# Side-chain choices for a minibinder against a RelE/ParE family toxin

The target, a type II toxin-antitoxin system RelE/ParE family toxin: MSGTWSLELTPRVFKQLKKLDKPVARRVLDELEKLVDSEYPQSHCKALTGNYSGLWRYRVGSYRVILDIDQGKLVLLALEVGHRSTNHR

The starting design, a 74-residue helical minibinder: ETELEKIEKIIRYLSEVLEALSEAYSIVERAYSRAESGSPAGKKLERMLSILNREMRKTKNKLRKYRIFLMLEQ

A model of the two together, with the target as the first chain:
Amino acid sequence: MSGTWSLELTPRVFKQLKKLDKPVARRVLDELEKLVDSEYPQSHCKALTGNYSGLWRYRVGSYRVILDIDQGKLVLLALEVGHRSTNHR
Amino acid sequence: ETELEKIEKIIRYLSEVLEALSEAYSIVERAYSRAESGSPAGKKLERMLSILNREMRKTKNKLRKYRIFLMLEQ
């Protein structure tokens, strides 16, 4: 039951990963795999508020991943990957 | 051995693992369909199906990751 989540990536996220240094992109993907294999993925994420209500943030070093977490389908959908410092620019 | 060759080997290995898990799942599923509903044997087979399904999903997630690694190497 636990650990049966699927990881999905949007085309946007795939393009964003291609722009990162390869070791960084690999680390982001490794951590996302760990997240999807964990018992309670939401517990490792921060719920977003306001206009982003219903979405989640997962941190990987100085980067973050914006996720849609579908409890019914057990799908983690990565919507955005970016450097944390770029959020206010 | 290059990083690309390593990734390709891992993809082949994981594909073989997934194939073996699928075969095991089919065998257990057929046994489960023949078991008496609610029996101890049926409950054990149901647990085995759950475990196999979990391992197949994990293997599929890992395959997806390594296929992305492969594309990033190009």

The site on the target has a nonpolar patch formed by Leu7, Leu9, Phe14, Leu17 and Leu29. Around it lie basic residues (Lys18, Lys22, Arg26), acidic residues (Asp30, Glu33, Asp37) and the N-terminal loop. The binder meets this surface mainly through helix 2.

All structures and binding effects here are computed, and none is measured. Each trial makes one mutation in the template, meaning the best design so far.

## The later turns of helix 2 and their surroundings

Lys65Arg changes a helix 2 lysine that lies against target Leu29 and Glu33 and forms salt bridges with Asp30 and Glu33. The mutation is predicted to weaken binding greatly, and the variant cannot be placed reliably on the target. Since the charge is preserved, the likely problem is fitting arginine's broader, longer side chain.

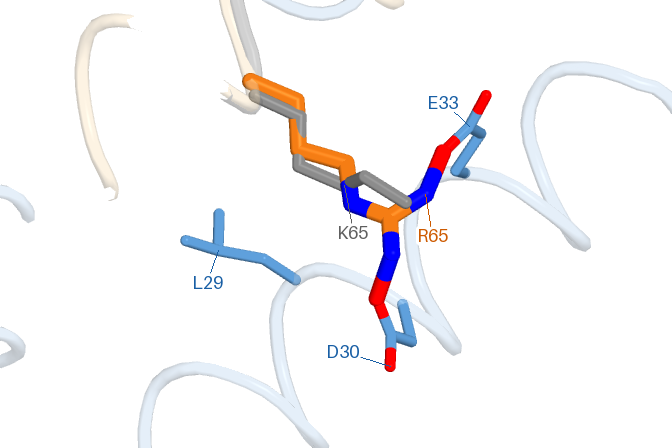
Lys65Arg, with the old side chain in gray, the new one in orange, and target Leu29, Asp30 and Glu33 in blue. Throughout, dashed lines are the polar contacts of just the one model drawn; the text goes by what most predictions agree on, which may be fewer bonds.

Met71Asp puts an acid where the binder touches target Phe14. The likely effect is that binding gets neither stronger nor weaker, so the template keeps methionine. Asp71 forms a salt bridge with target Lys18, which may offset the lost packing.

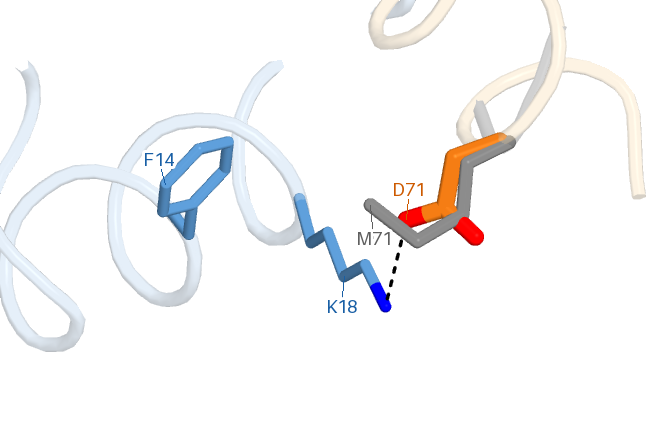
Met71Asp beside target Phe14 and Lys18.

Leu72Asp replaces a leucine resting on target Leu17 and Lys18. Against the template, predicted binding is weaker. No dependable pose emerges, but a short, charged side chain is probably a poor cover for Leu17.

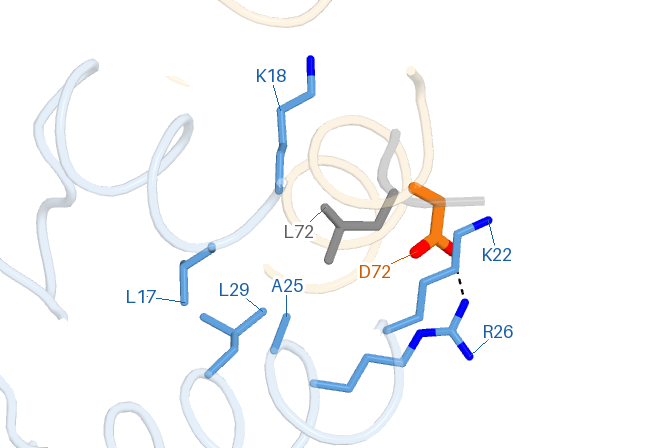
Leu72Asp with the target helices around Leu17, Lys18 and Ala25.

Phe69Lys removes a ring that lies against target Arg26 and Leu29. The modelled consequence for complex formation is a large loss. The new contacts are uncertain, though giving up the ring's broad nonpolar face is a plausible cause.

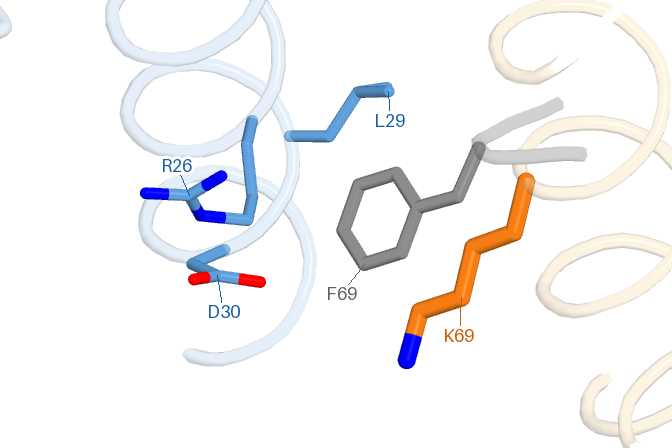
Phe69Lys near target Arg26, Leu29 and Asp30.

Glu73Arg reverses the charge of a residue paired with target Arg26. If tested, it should come out far behind the template. Its position on the target is unresolved, but attraction to Arg26 presumably turns into repulsion.

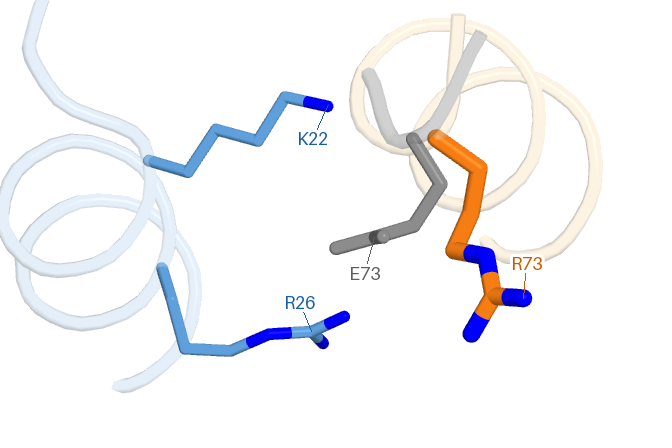
Glu73Arg with target Lys22 and Arg26.

Phe69Asn swaps the ring on target Arg26 and Leu29 for a small, neutral amide. This variant is predicted to be a much weaker binder than the template, and it has no trustworthy pose. Since asparagine adds no charge, lost packing is the simplest explanation covering both it and lysine.

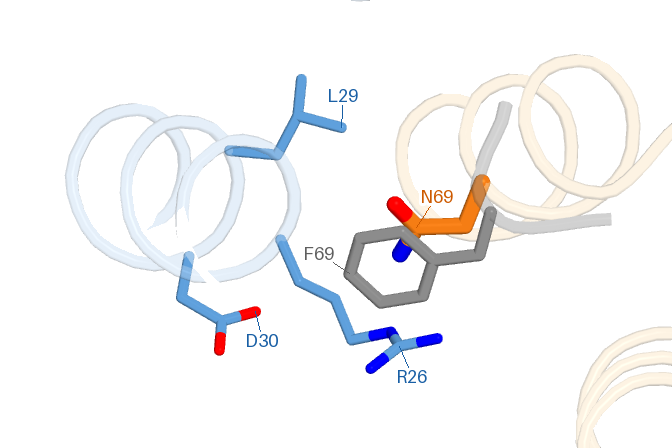
Phe69Asn beside target Arg26, Leu29 and Asp30.

Glu3Ala trims a helix 1 residue that both leans on target Arg26 and pairs with its charge. The mutation weakens computed binding. The bound arrangement is unclear, but the result suggests that binder Glu73 alone does not fully satisfy Arg26.

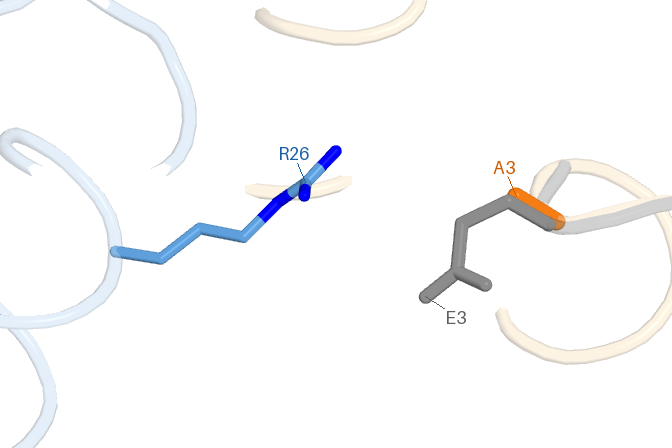
Glu3Ala and target Arg26.

Back on helix 2, Ile68Lys alters a residue nestled against target Leu9, Phe14 and Leu29. Binding is expected to get far weaker. There is no reliable structure to inspect, but burying a charge among these nonpolar residues would be costly.

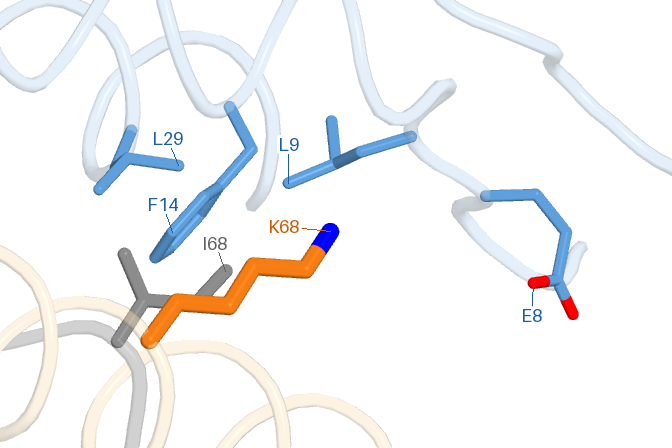
Ile68Lys laid onto the template's pose, with target Glu8, Leu9, Phe14 and Leu29.

Glu73Gln keeps roughly the shape of the glutamate paired with target Arg26 but removes its charge. Compared with the template, modelled binding is weaker, and the pose is again uncertain. Neutralizing this position costs less than reversing it, as you would expect if the charge itself matters.

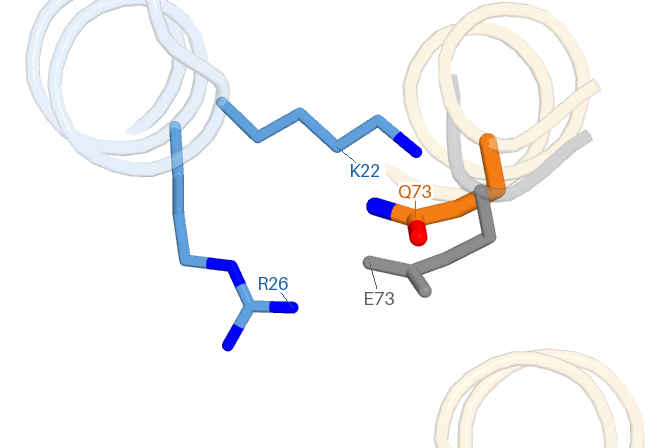
Glu73Gln near target Lys22 and Arg26.

## The target's N-terminal loop and acidic edge

Arg57Gln changes a helix 2 residue that touches target Thr4 and hydrogen bonds to its backbone. The predicted result is a gain in complex formation, and this variant becomes the template. Gln57 lacks that hydrogen bond but lies against both Thr4 and Trp5, so a shorter, neutral side chain may fit the loop more closely.

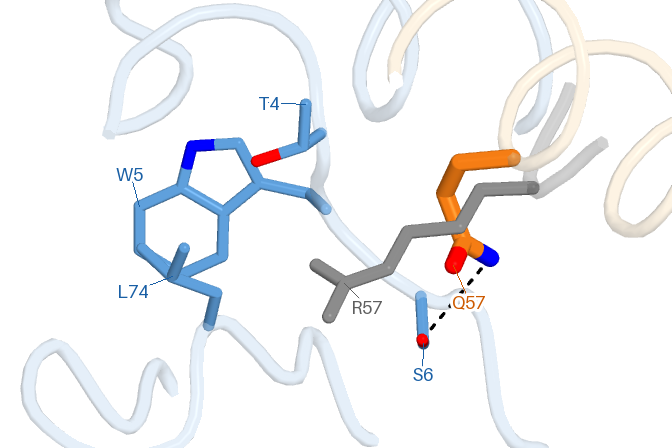
Arg57Gln with target Thr4, Trp5, Ser6 and Leu74.

Lys62Asp places an acid where helix 2 has a salt bridge to target Glu33. In a test, it would be expected to fall far behind the new template. No clear binding geometry is found, but replacing an ion pair with neighbouring negative charges is the likely cause.

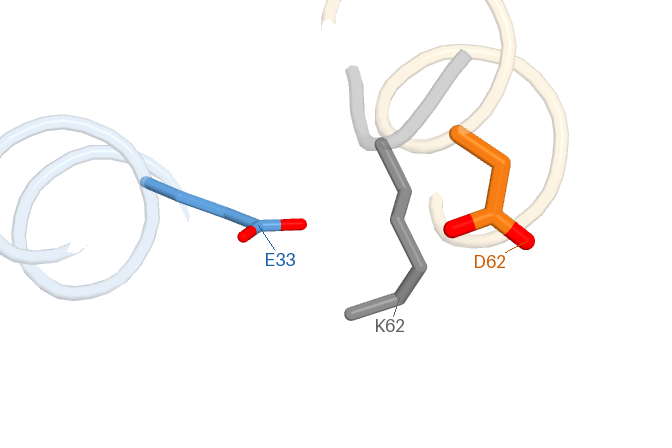
Lys62Asp and target Glu33.

## The nonpolar patch and adjoining strand

Ile68Ala shrinks the side chain facing target Leu9, Phe14 and Leu29. The variant is a stronger predicted binder than the template, so Ala68 is carried forward with Gln57. Alanine still touches Phe14 and Leu29 but no longer reaches Leu9, and binder Glu73 stops packing against target Lys22. These lost contacts do not explain the gain. A small nonpolar residue may let the helix sit more comfortably, without the buried charge that lysine would bring.

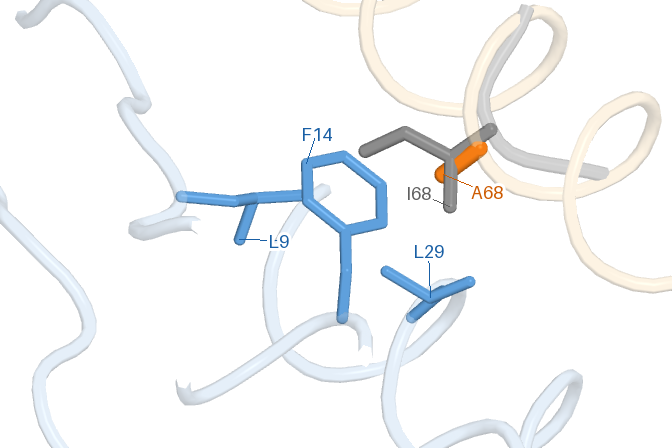
Ile68Ala among target Leu9, Phe14 and Leu29.

Met71Val puts a short, branched residue in place of the methionine on target Phe14. It is predicted to weaken binding sharply. Val71 only grazes target Lys18, and binder Gln57 loses its contact with target Ser6. Aspartate, tried on an earlier template, trades Phe14 for a salt bridge, whereas valine seems to get little in return.

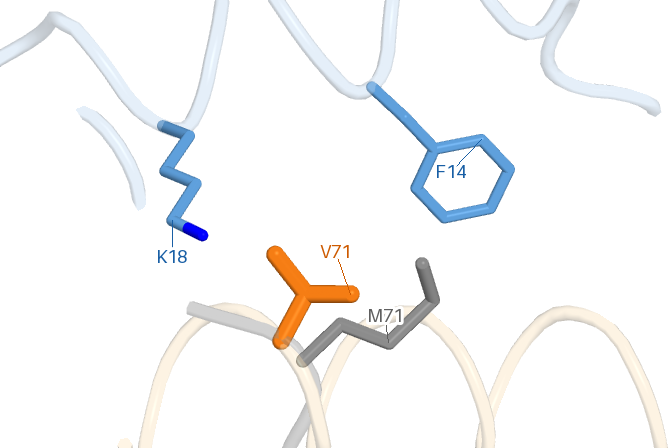
Met71Val beside target Phe14 and Lys18.

Arg64Val replaces a helix 2 arginine that lies along target Glu8 and Leu9, forms a salt bridge with Glu8 and hydrogen bonds to the Leu7 backbone. The expected effect is much stronger binding, and Val64 joins the template. Valine sits against Leu7 and Leu9, while binder Gln57 gains a hydrogen bond to target Ser6. Compact nonpolar packing on this strand apparently outweighs the polar contacts of arginine, which is costly to immobilize and strip of water.

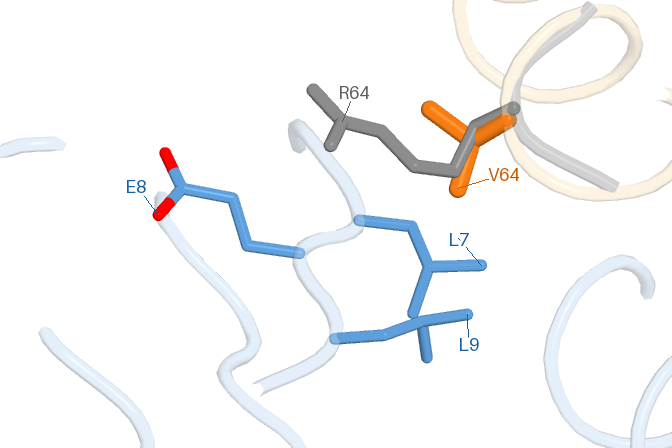
Arg64Val along target Leu7, Glu8 and Leu9.

Val64Ile adds one carbon to the side chain on target Leu7 and Leu9. Against the template, computed binding is about equivalent, so valine stays. Isoleucine touches the same leucines, suggesting that either branched nonpolar residue serves.

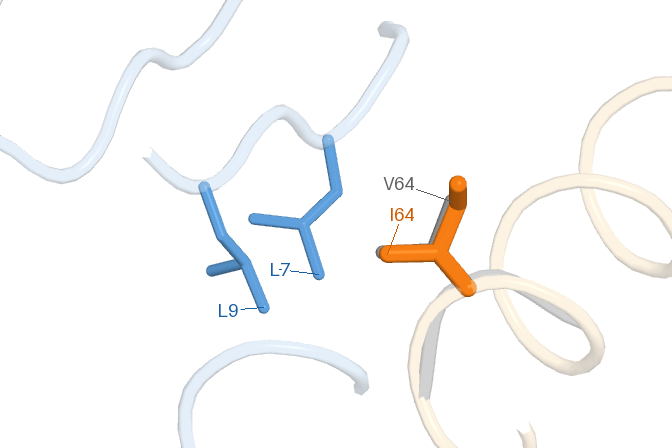
Val64Ile with target Leu7 and Leu9.

## Outer positions and the contact at target Arg26

Ser33Val changes a binder helix 1 residue with no consistent target contact. The modelled consequence for complex formation is essentially no difference, and serine is kept. Valine makes no lasting contact either, which probably explains the result.

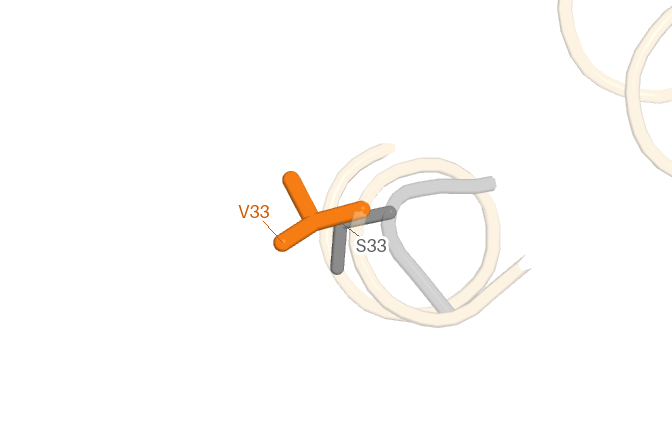
Ser33Val, with no target residue close enough to draw.

Arg54Leu replaces a helix 2 residue that rests on target Gly3. If tested, it should come out about level with the template, which keeps arginine. Leu54 only brushes target Ser2 and Gly3, so this loop tip seems to offer little to either side chain.

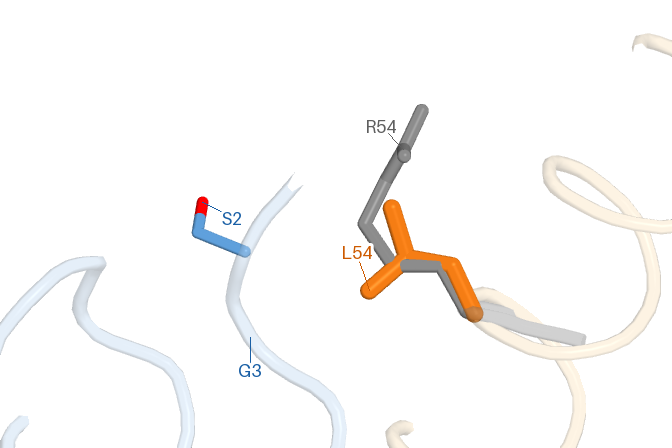
Arg54Leu near target Ser2 and Gly3.

Phe69Asp exchanges the ring on target Arg26 and Leu29 for a carboxylate. This variant is predicted to bind far more weakly than the template. Asp69 sits near the like charge of target Asp30. Binder Asn61 gains a contact with target Ser6 but loses its hydrogen bond to Asp37, and binder Lys65 and Glu73 lose their salt bridges to target Glu33 and Lys22, respectively. Repulsion may contribute, but the missing ring is what all three replacements here share.

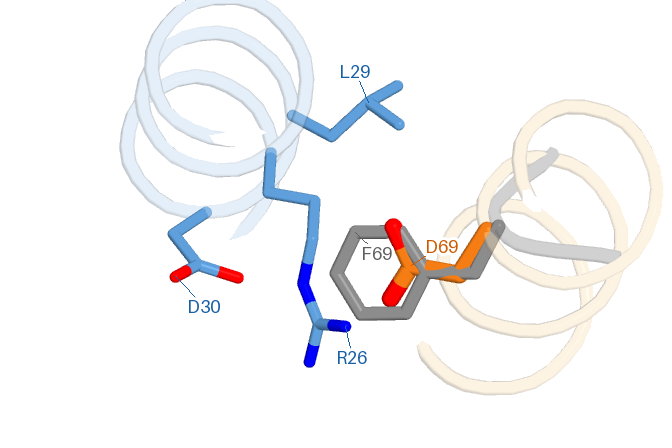
Phe69Asp with target Arg26, Leu29 and Asp30.

## What this target wants from a binder

The best design overall carries Arg57Gln, Arg64Val and Ile68Ala, and its predicted binding is far stronger than that of the start.

Its sequence: ETELEKIEKIIRYLSEVLEALSEAYSIVERAYSRAESGSPAGKKLERMLSILNREMQKTKNKLVKYRAFLMLEQ

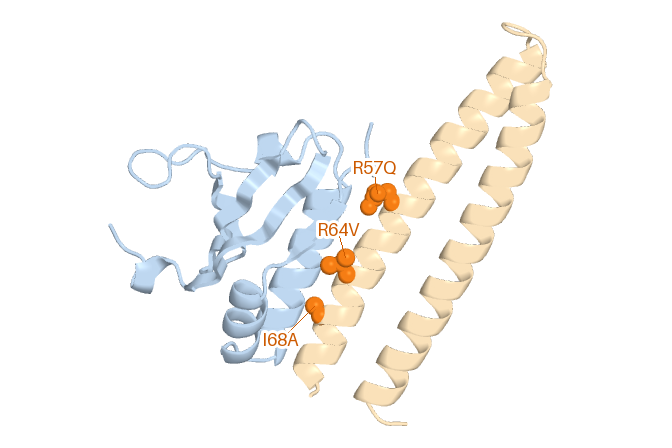
The final complex, with the target in pale blue, the binder in pale orange and the side chains that differ from the start as orange spheres.

Across the nonpolar patch, the predictions favor side chains sized to each binder position: valine or isoleucine at 64, alanine at 68, phenylalanine at 69 and leucine at 72. Position 71 accepts methionine reaching target Phe14 or, at least in the starting design, aspartate pairing with Lys18.

Around the patch, they favor complementary charges, with binder Lys62 and Lys65 facing the target's acidic edge and binder Glu3 and Glu73 facing Arg26. Glutamine is preferred to arginine at 57, beside the target's N-terminal loop. Binder Asn61 hydrogen bonds to the backbone of target Trp5 and Leu7, although no trial tests its importance. The mutations tried at binder positions 33 and 54 matter little.

The predictions argue against removing or reversing those complementary charges, putting lysine at 68 or aspartate at 72, and trading the ring at 69 for a polar group. They also disfavor Lys65Arg and Met71Val, so keeping a residue's chemical class is not enough when its shape and reach change.